Antibody Fv variants against a phage tail assembly protein

The target was a phage tail assembly protein from Methanobrevibacter sp.

Target sequence: MGTELEKVNAGKVTLMIHGKEREIKFGFSAWAKLEEEYNGLKNLEKLQKDVEERPFKVIPHLLFIGLLDKEGVTEENILDDYGLNDIEMITEVFNRAIYGSLPQEESSKTEVEAK

Starting Fv, with the heavy and light chains each numbered sequentially: VH: QVQLVQSGAEVKKPGSSVKVSCKASGGSFSSSSIHWVRQAPGQGLEWIGRISLITDKINYNQKFKGRATITADKSTSTAYMELSSLRSEDTAVYYCARASLLLPYLPEYWGQGTLVTVSS VL: QIQLTQSPSSLSASVGDRVTITCSASSSVSDIYWYQQKPGKAPKAWIYYTNNLASGVPSRFSGSGSGTDYTLTISSLQPEDFATYYCQQFSNYTATFGGGTKVEIK

All structures and binding outcomes here were predicted by computation, and none was measured.

The first variant carried heavy R98D, at a CDR-H3 arginine that formed a salt bridge with target E52. Computed binding fell sharply, and the starting Fv remained the working design. The aspartate held no stable contact, the pose moved, and heavy S28 and S31 also lost contacts with target E52. Placing an acid near that glutamate probably turned attraction into repulsion.

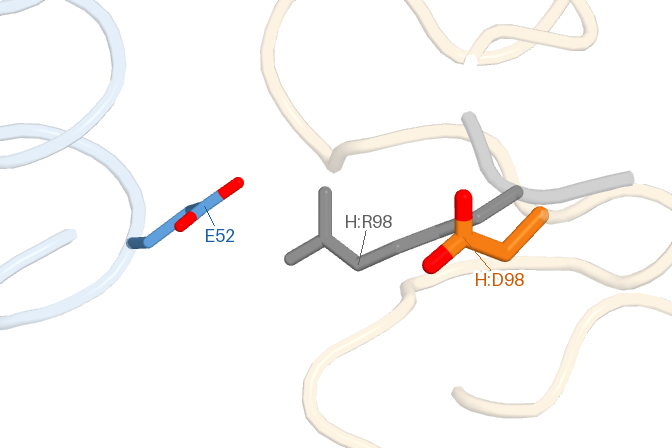
Heavy R98D beside target E52, with the old side chain in gray, the new one in orange and the target in blue. Each close-up shows one of several predicted models, with close polar atoms joined by dashes; a bond that most other predictions lack is treated as absent in the text.

Light Y49H replaced a CDR-L2 tyrosine that hydrogen-bonded to target E92 and N95 and lay against both, as well as target Y99. Computed binding went down. In a shifted pose, histidine still met target N95 and Y99 but made neither hydrogen bond, likely because it lacked the reach of the tyrosine hydroxyl.

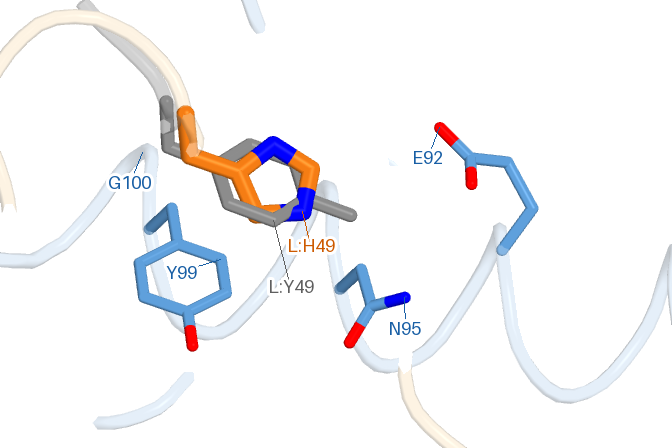
Light Y49H with target E92, N95, Y99 and G100.

Light S28N changed a CDR-L1 serine that had no consistent contact with the target. Computed binding held about level, and the edit was not kept. Asparagine found no partner either. The pose shifted, adding a hydrogen bond from heavy K57 to the target N85 backbone and contact between heavy L101 and target I87, without evident benefit.

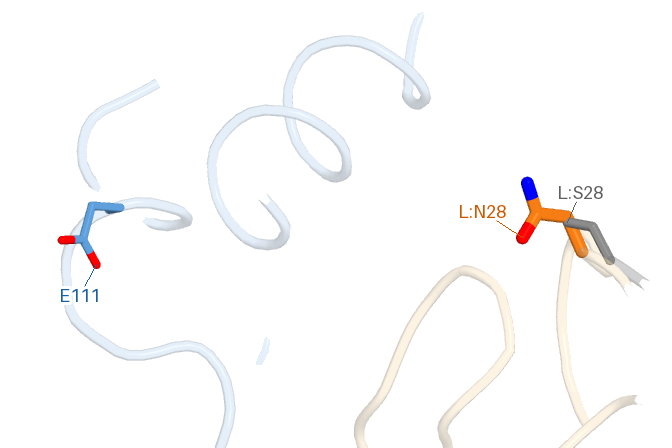
Light S28N shown with target E111.

Heavy I54W enlarged a CDR-H2 residue that rested against target P55 and I87. The result was a drop in computed binding. Tryptophan kept both neighbors and reached target F56, but the binder moved and heavy L101 traded target P55 for I87. Accommodating the bulky ring may have cost more than the added contact returned.

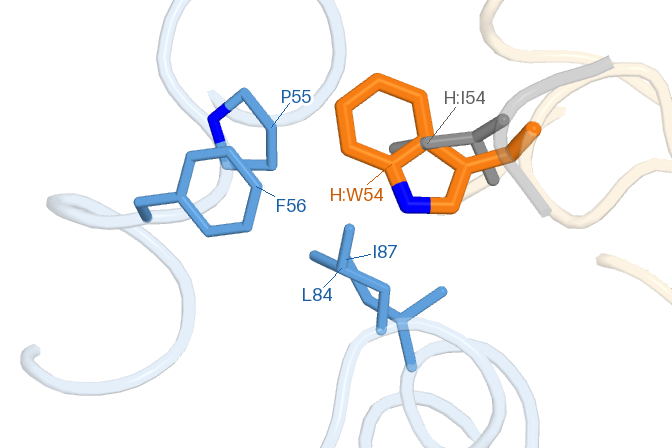
Heavy I54W among target P55, F56, L84 and I87.

Heavy S28T altered a CDR-H1 serine that touched target E52 and hydrogen-bonded to it through the backbone. Computed binding went up, and this variant became the working design. Threonine preserved both interactions, while a change in pose gave heavy L101 a backbone hydrogen bond to target E52. The gain may therefore have come indirectly, from how the loops settled around that glutamate.

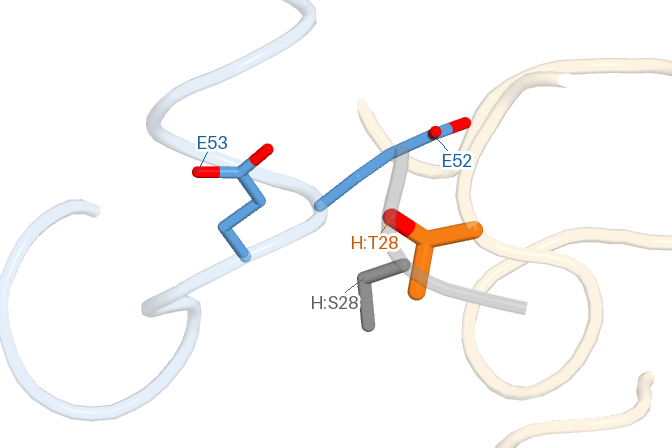
Heavy S28T with target E52 and E53.

Light N52D put a negative charge where a CDR-L2 asparagine lay against target Y99. Computed binding fell below that of the new working design. The pose changed, and aspartate only grazed target M1 and Y99. A charged group, which is costly to remove from water, probably suited the aromatic surface less well than the neutral amide.

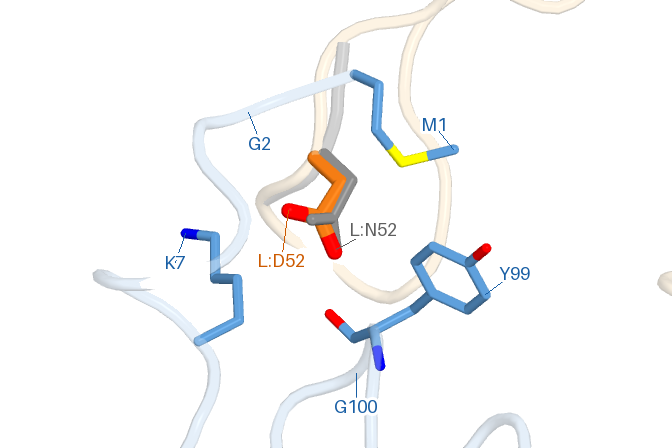
Light N52D with target M1, G2, K7, Y99 and G100, the old binder overlaid on the new pose.

Heavy R98E returned to the arginine paired with target E52. Computed binding declined. Glutamate made no lasting contact, and heavy T28 and L101 lost their backbone hydrogen bonds to target E52. The drop was milder than with aspartate, though from a different working design, and both results suggested a need for positive charge here.

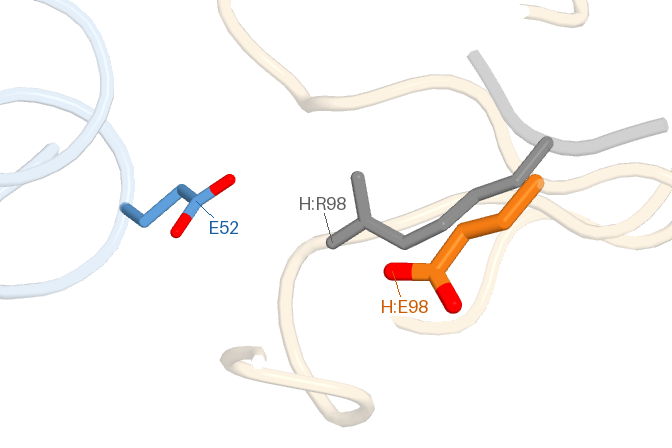
Heavy R98E shown with target E52.

Heavy L102V shortened a CDR-H3 leucine that nestled among target L47, Q48, V51 and F94, with a backbone hydrogen bond to target N95. Computed binding went down steeply. Valine kept that bond but no longer reached target L47 or F94, and heavy L101 lost its bond to target E52. Leucine's extra length was apparently needed to fill this largely hydrophobic patch.

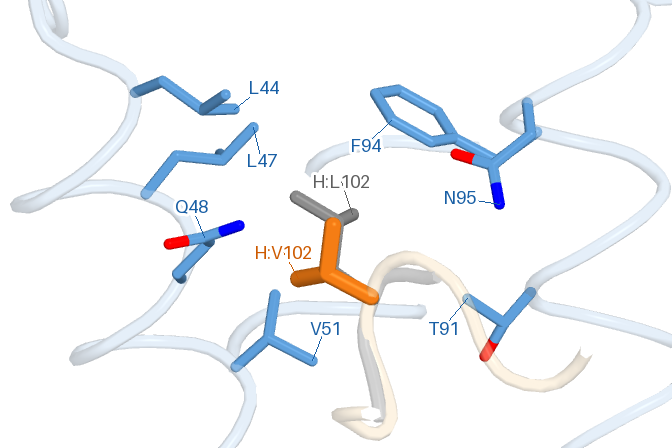
Heavy L102V with target L44, L47, Q48, V51, T91, F94 and N95.

Heavy R50Y exchanged the CDR-H2 arginine that formed a salt bridge with target E88. This lowered computed binding. Tyrosine hydrogen-bonded to the same glutamate, and heavy K57 came away from target N85. A neutral hydroxyl seemed an incomplete substitute for the charge pair.

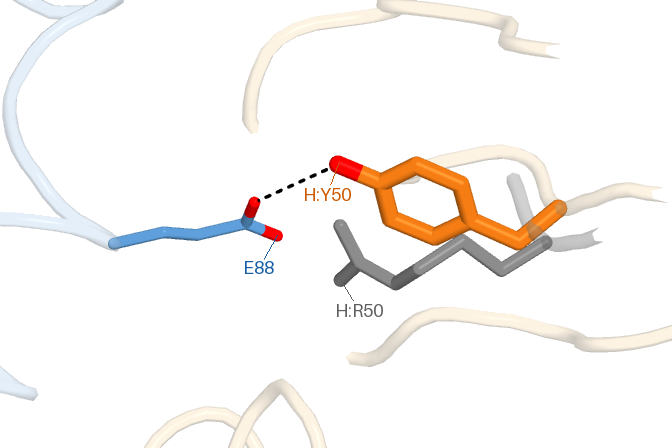
Heavy R50Y beside target E88.

Heavy L101M changed a CDR-H3 leucine that touched target V51, P55 and I87 and made a backbone hydrogen bond to target E52. A large fall in computed binding followed. In an altered pose, methionine met target V51, E52, I59, I87 and E88 but lost P55 and the hydrogen bond, while heavy I54 reached target F56. The flexible chain touched more residues, yet probably fitted less snugly than branched leucine.

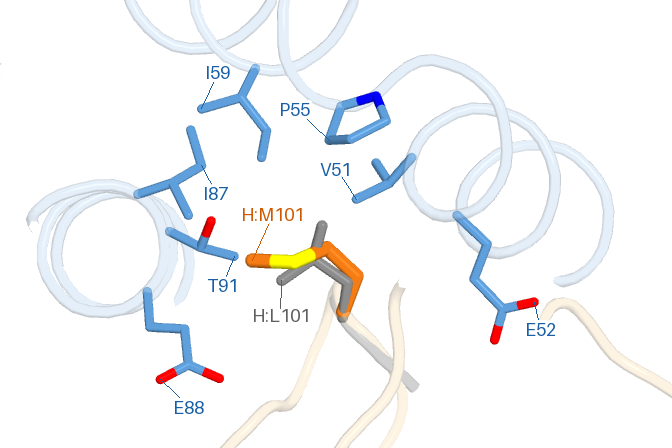
Heavy L101M among target V51, E52, P55, I59, I87, E88 and T91.

Heavy W101 was tried at the same site through the edit L101W, replacing the leucine against target V51, P55 and I87. Computed binding again dropped sharply. Tryptophan kept those neighbors and added target I59, but the pose shifted. Hydrogen bonds to target E52 vanished here and at heavy T28 and S31, and heavy I54 left target P55. Together with methionine, this suggested a site shaped for leucine, where other side chains unsettled the surrounding loops.

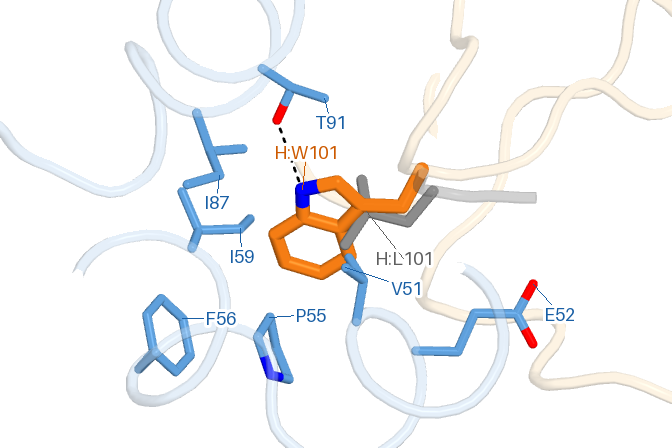
Heavy L101W among target V51, E52, P55, F56, I59, I87 and T91.

Light S28G removed the side chain of the CDR-L1 serine that had no regular target partner. Computed binding was essentially unchanged, and serine stayed. Glycine, like asparagine before it, made no stable contact, so this position appeared to contribute little.

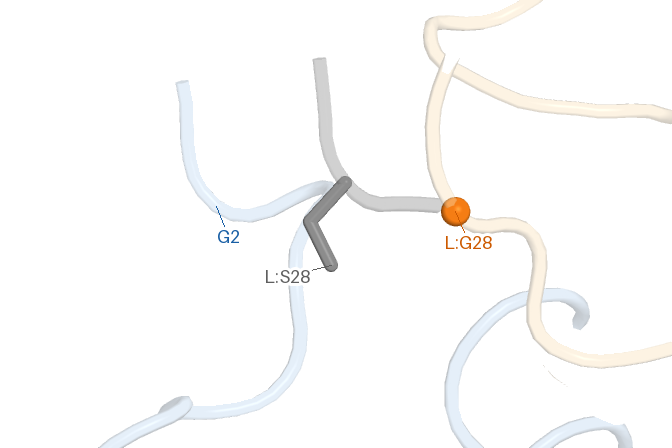
Light S28G shown with target G2.

Heavy S31G removed a CDR-H1 side chain that sat against target E52 and hydrogen-bonded to its backbone. Computed binding went down. Glycine only brushed the glutamate, and heavy L101 also lost its bond to it. The missing hydroxyl was the likely cause, perhaps compounded by a more flexible loop.

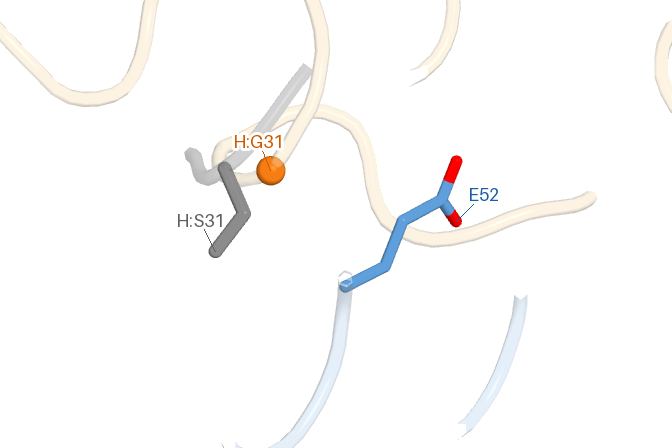
Heavy S31G beside target E52.

Light N51Y replaced a CDR-L2 asparagine in glancing contact with target Q104. Computed binding stayed about the same, and the edit was set aside. Tyrosine lay against target Q104, and heavy L101 gained a backbone hydrogen bond to target T91. The contacts did not explain why these additions brought no gain.

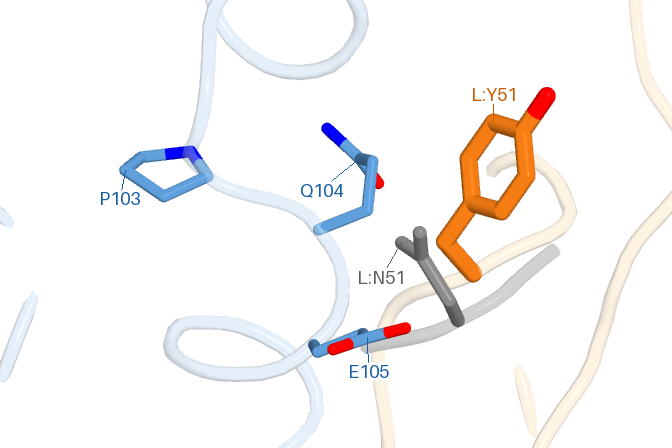
Light N51Y with target P103, Q104 and E105.

Heavy P104H changed a CDR-H3 proline that rested on target E88. Computed binding rose, and the edit joined heavy S28T in the working design. Histidine retained that contact and hydrogen-bonded to target T91, while heavy E108 gained a hydrogen bond to target Q48. These polar links plausibly explained the rise, since proline's side chain could form none.

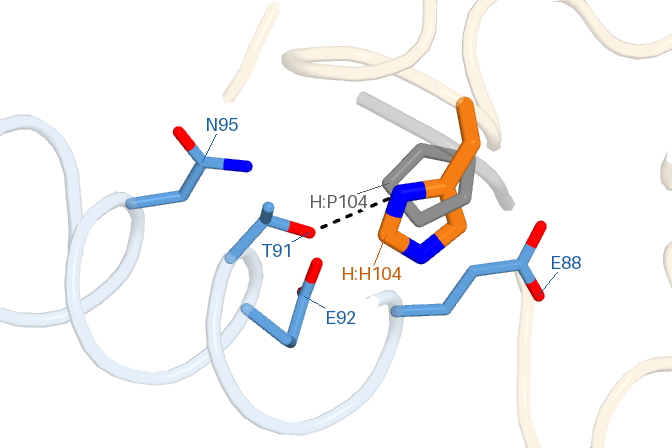
Heavy P104H with target E88, T91, E92 and N95.

Heavy G27N added a side chain to a CDR-H1 glycine that lightly touched target E52. Computed binding decreased. The pose moved and asparagine held no contact, although heavy T28 gained a hydrogen bond to target E52. The contacts gave no clear reason, but the loop may have relied on a backbone shape that glycine adopts more easily.

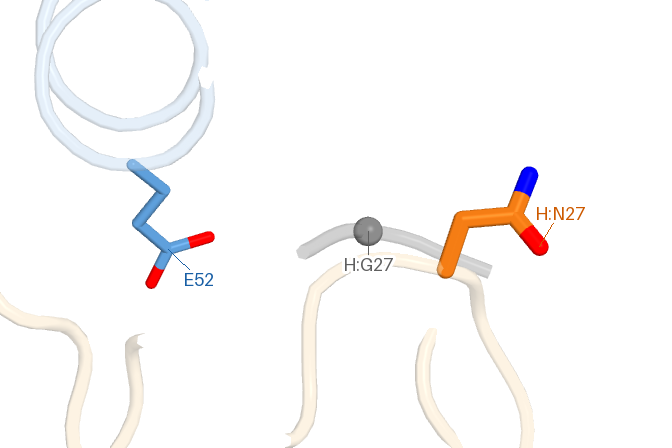
Heavy G27N shown with target E52.

Heavy Y105K replaced a CDR-H3 tyrosine that leaned on target E92. Computed binding went up, and the edit entered the working design. Lysine kept the contact and added a salt bridge to that glutamate. The attraction apparently outweighed any repulsion from light D31, which now lay close to target E92.

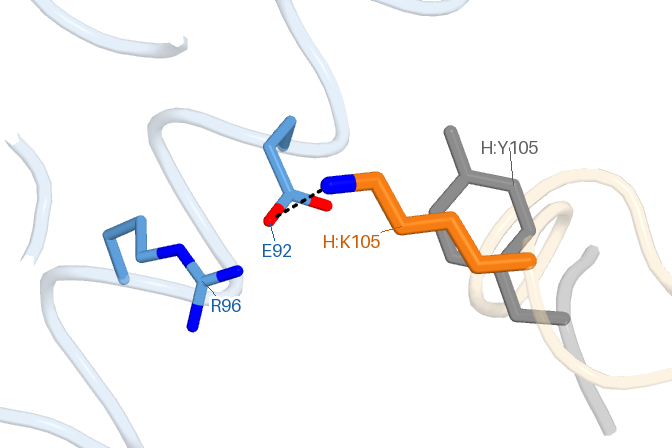
Heavy Y105K with target E92 and R96.

The best design overall combined heavy S28T, P104H and Y105K with the unchanged light chain. Its computed binding was far above that of the starting Fv, and its interface was predicted with confidence.

Final sequence: VH: QVQLVQSGAEVKKPGSSVKVSCKASGGTFSSSSIHWVRQAPGQGLEWIGRISLITDKINYNQKFKGRATITADKSTSTAYMELSSLRSEDTAVYYCARASLLLHKLPEYWGQGTLVTVSS VL: QIQLTQSPSSLSASVGDRVTITCSASSSVSDIYWYQQKPGKAPKAWIYYTNNLASGVPSRFSGSGSGTDYTLTISSLQPEDFATYYCQQFSNYTATFGGGTKVEIK

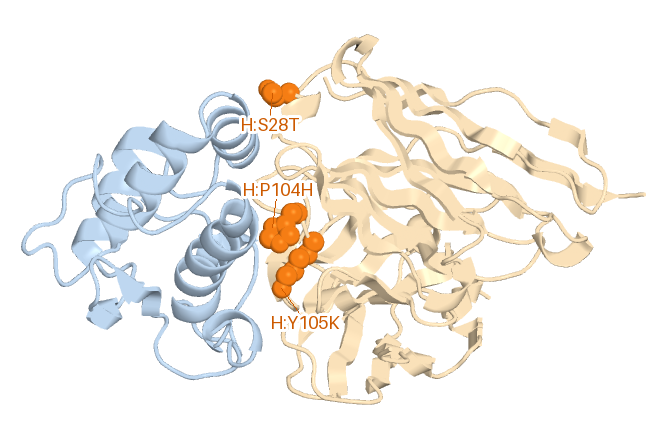
The whole final complex, with the target in pale blue, the binder in pale orange and the side chains that differ from the start as orange spheres.

Against this target, the predictions favored a positive partner for each of three helical glutamates: heavy R98 for target E52, heavy R50 for target E88 and heavy K105 for target E92. They also favored hydrogen bonds around those pairs. Small polar residues at heavy T28 and S31 engaged target E52, heavy H104 reached target T91, and light Y49 bonded to target E92 and N95.

For the hydrophobic surface, the predictions preferred leucine at both heavy L101, against target V51 and I87, and heavy L102, against target L47, V51 and F94. They also preferred isoleucine at heavy I54, a neutral amide at light N52 beside target Y99, and glycine at heavy G27. Light S28 and N51 were indifferent to the edits tried.

The changes to avoid, by these predictions, were acids facing target E52 or Y99, loss of the salt bridge to target E88, and removal of hydrogen-bonding hydroxyls. Shortening heavy L102 or putting longer or bulkier side chains at heavy I54 and L101 also lowered computed binding, even when the new side chain touched more of the target.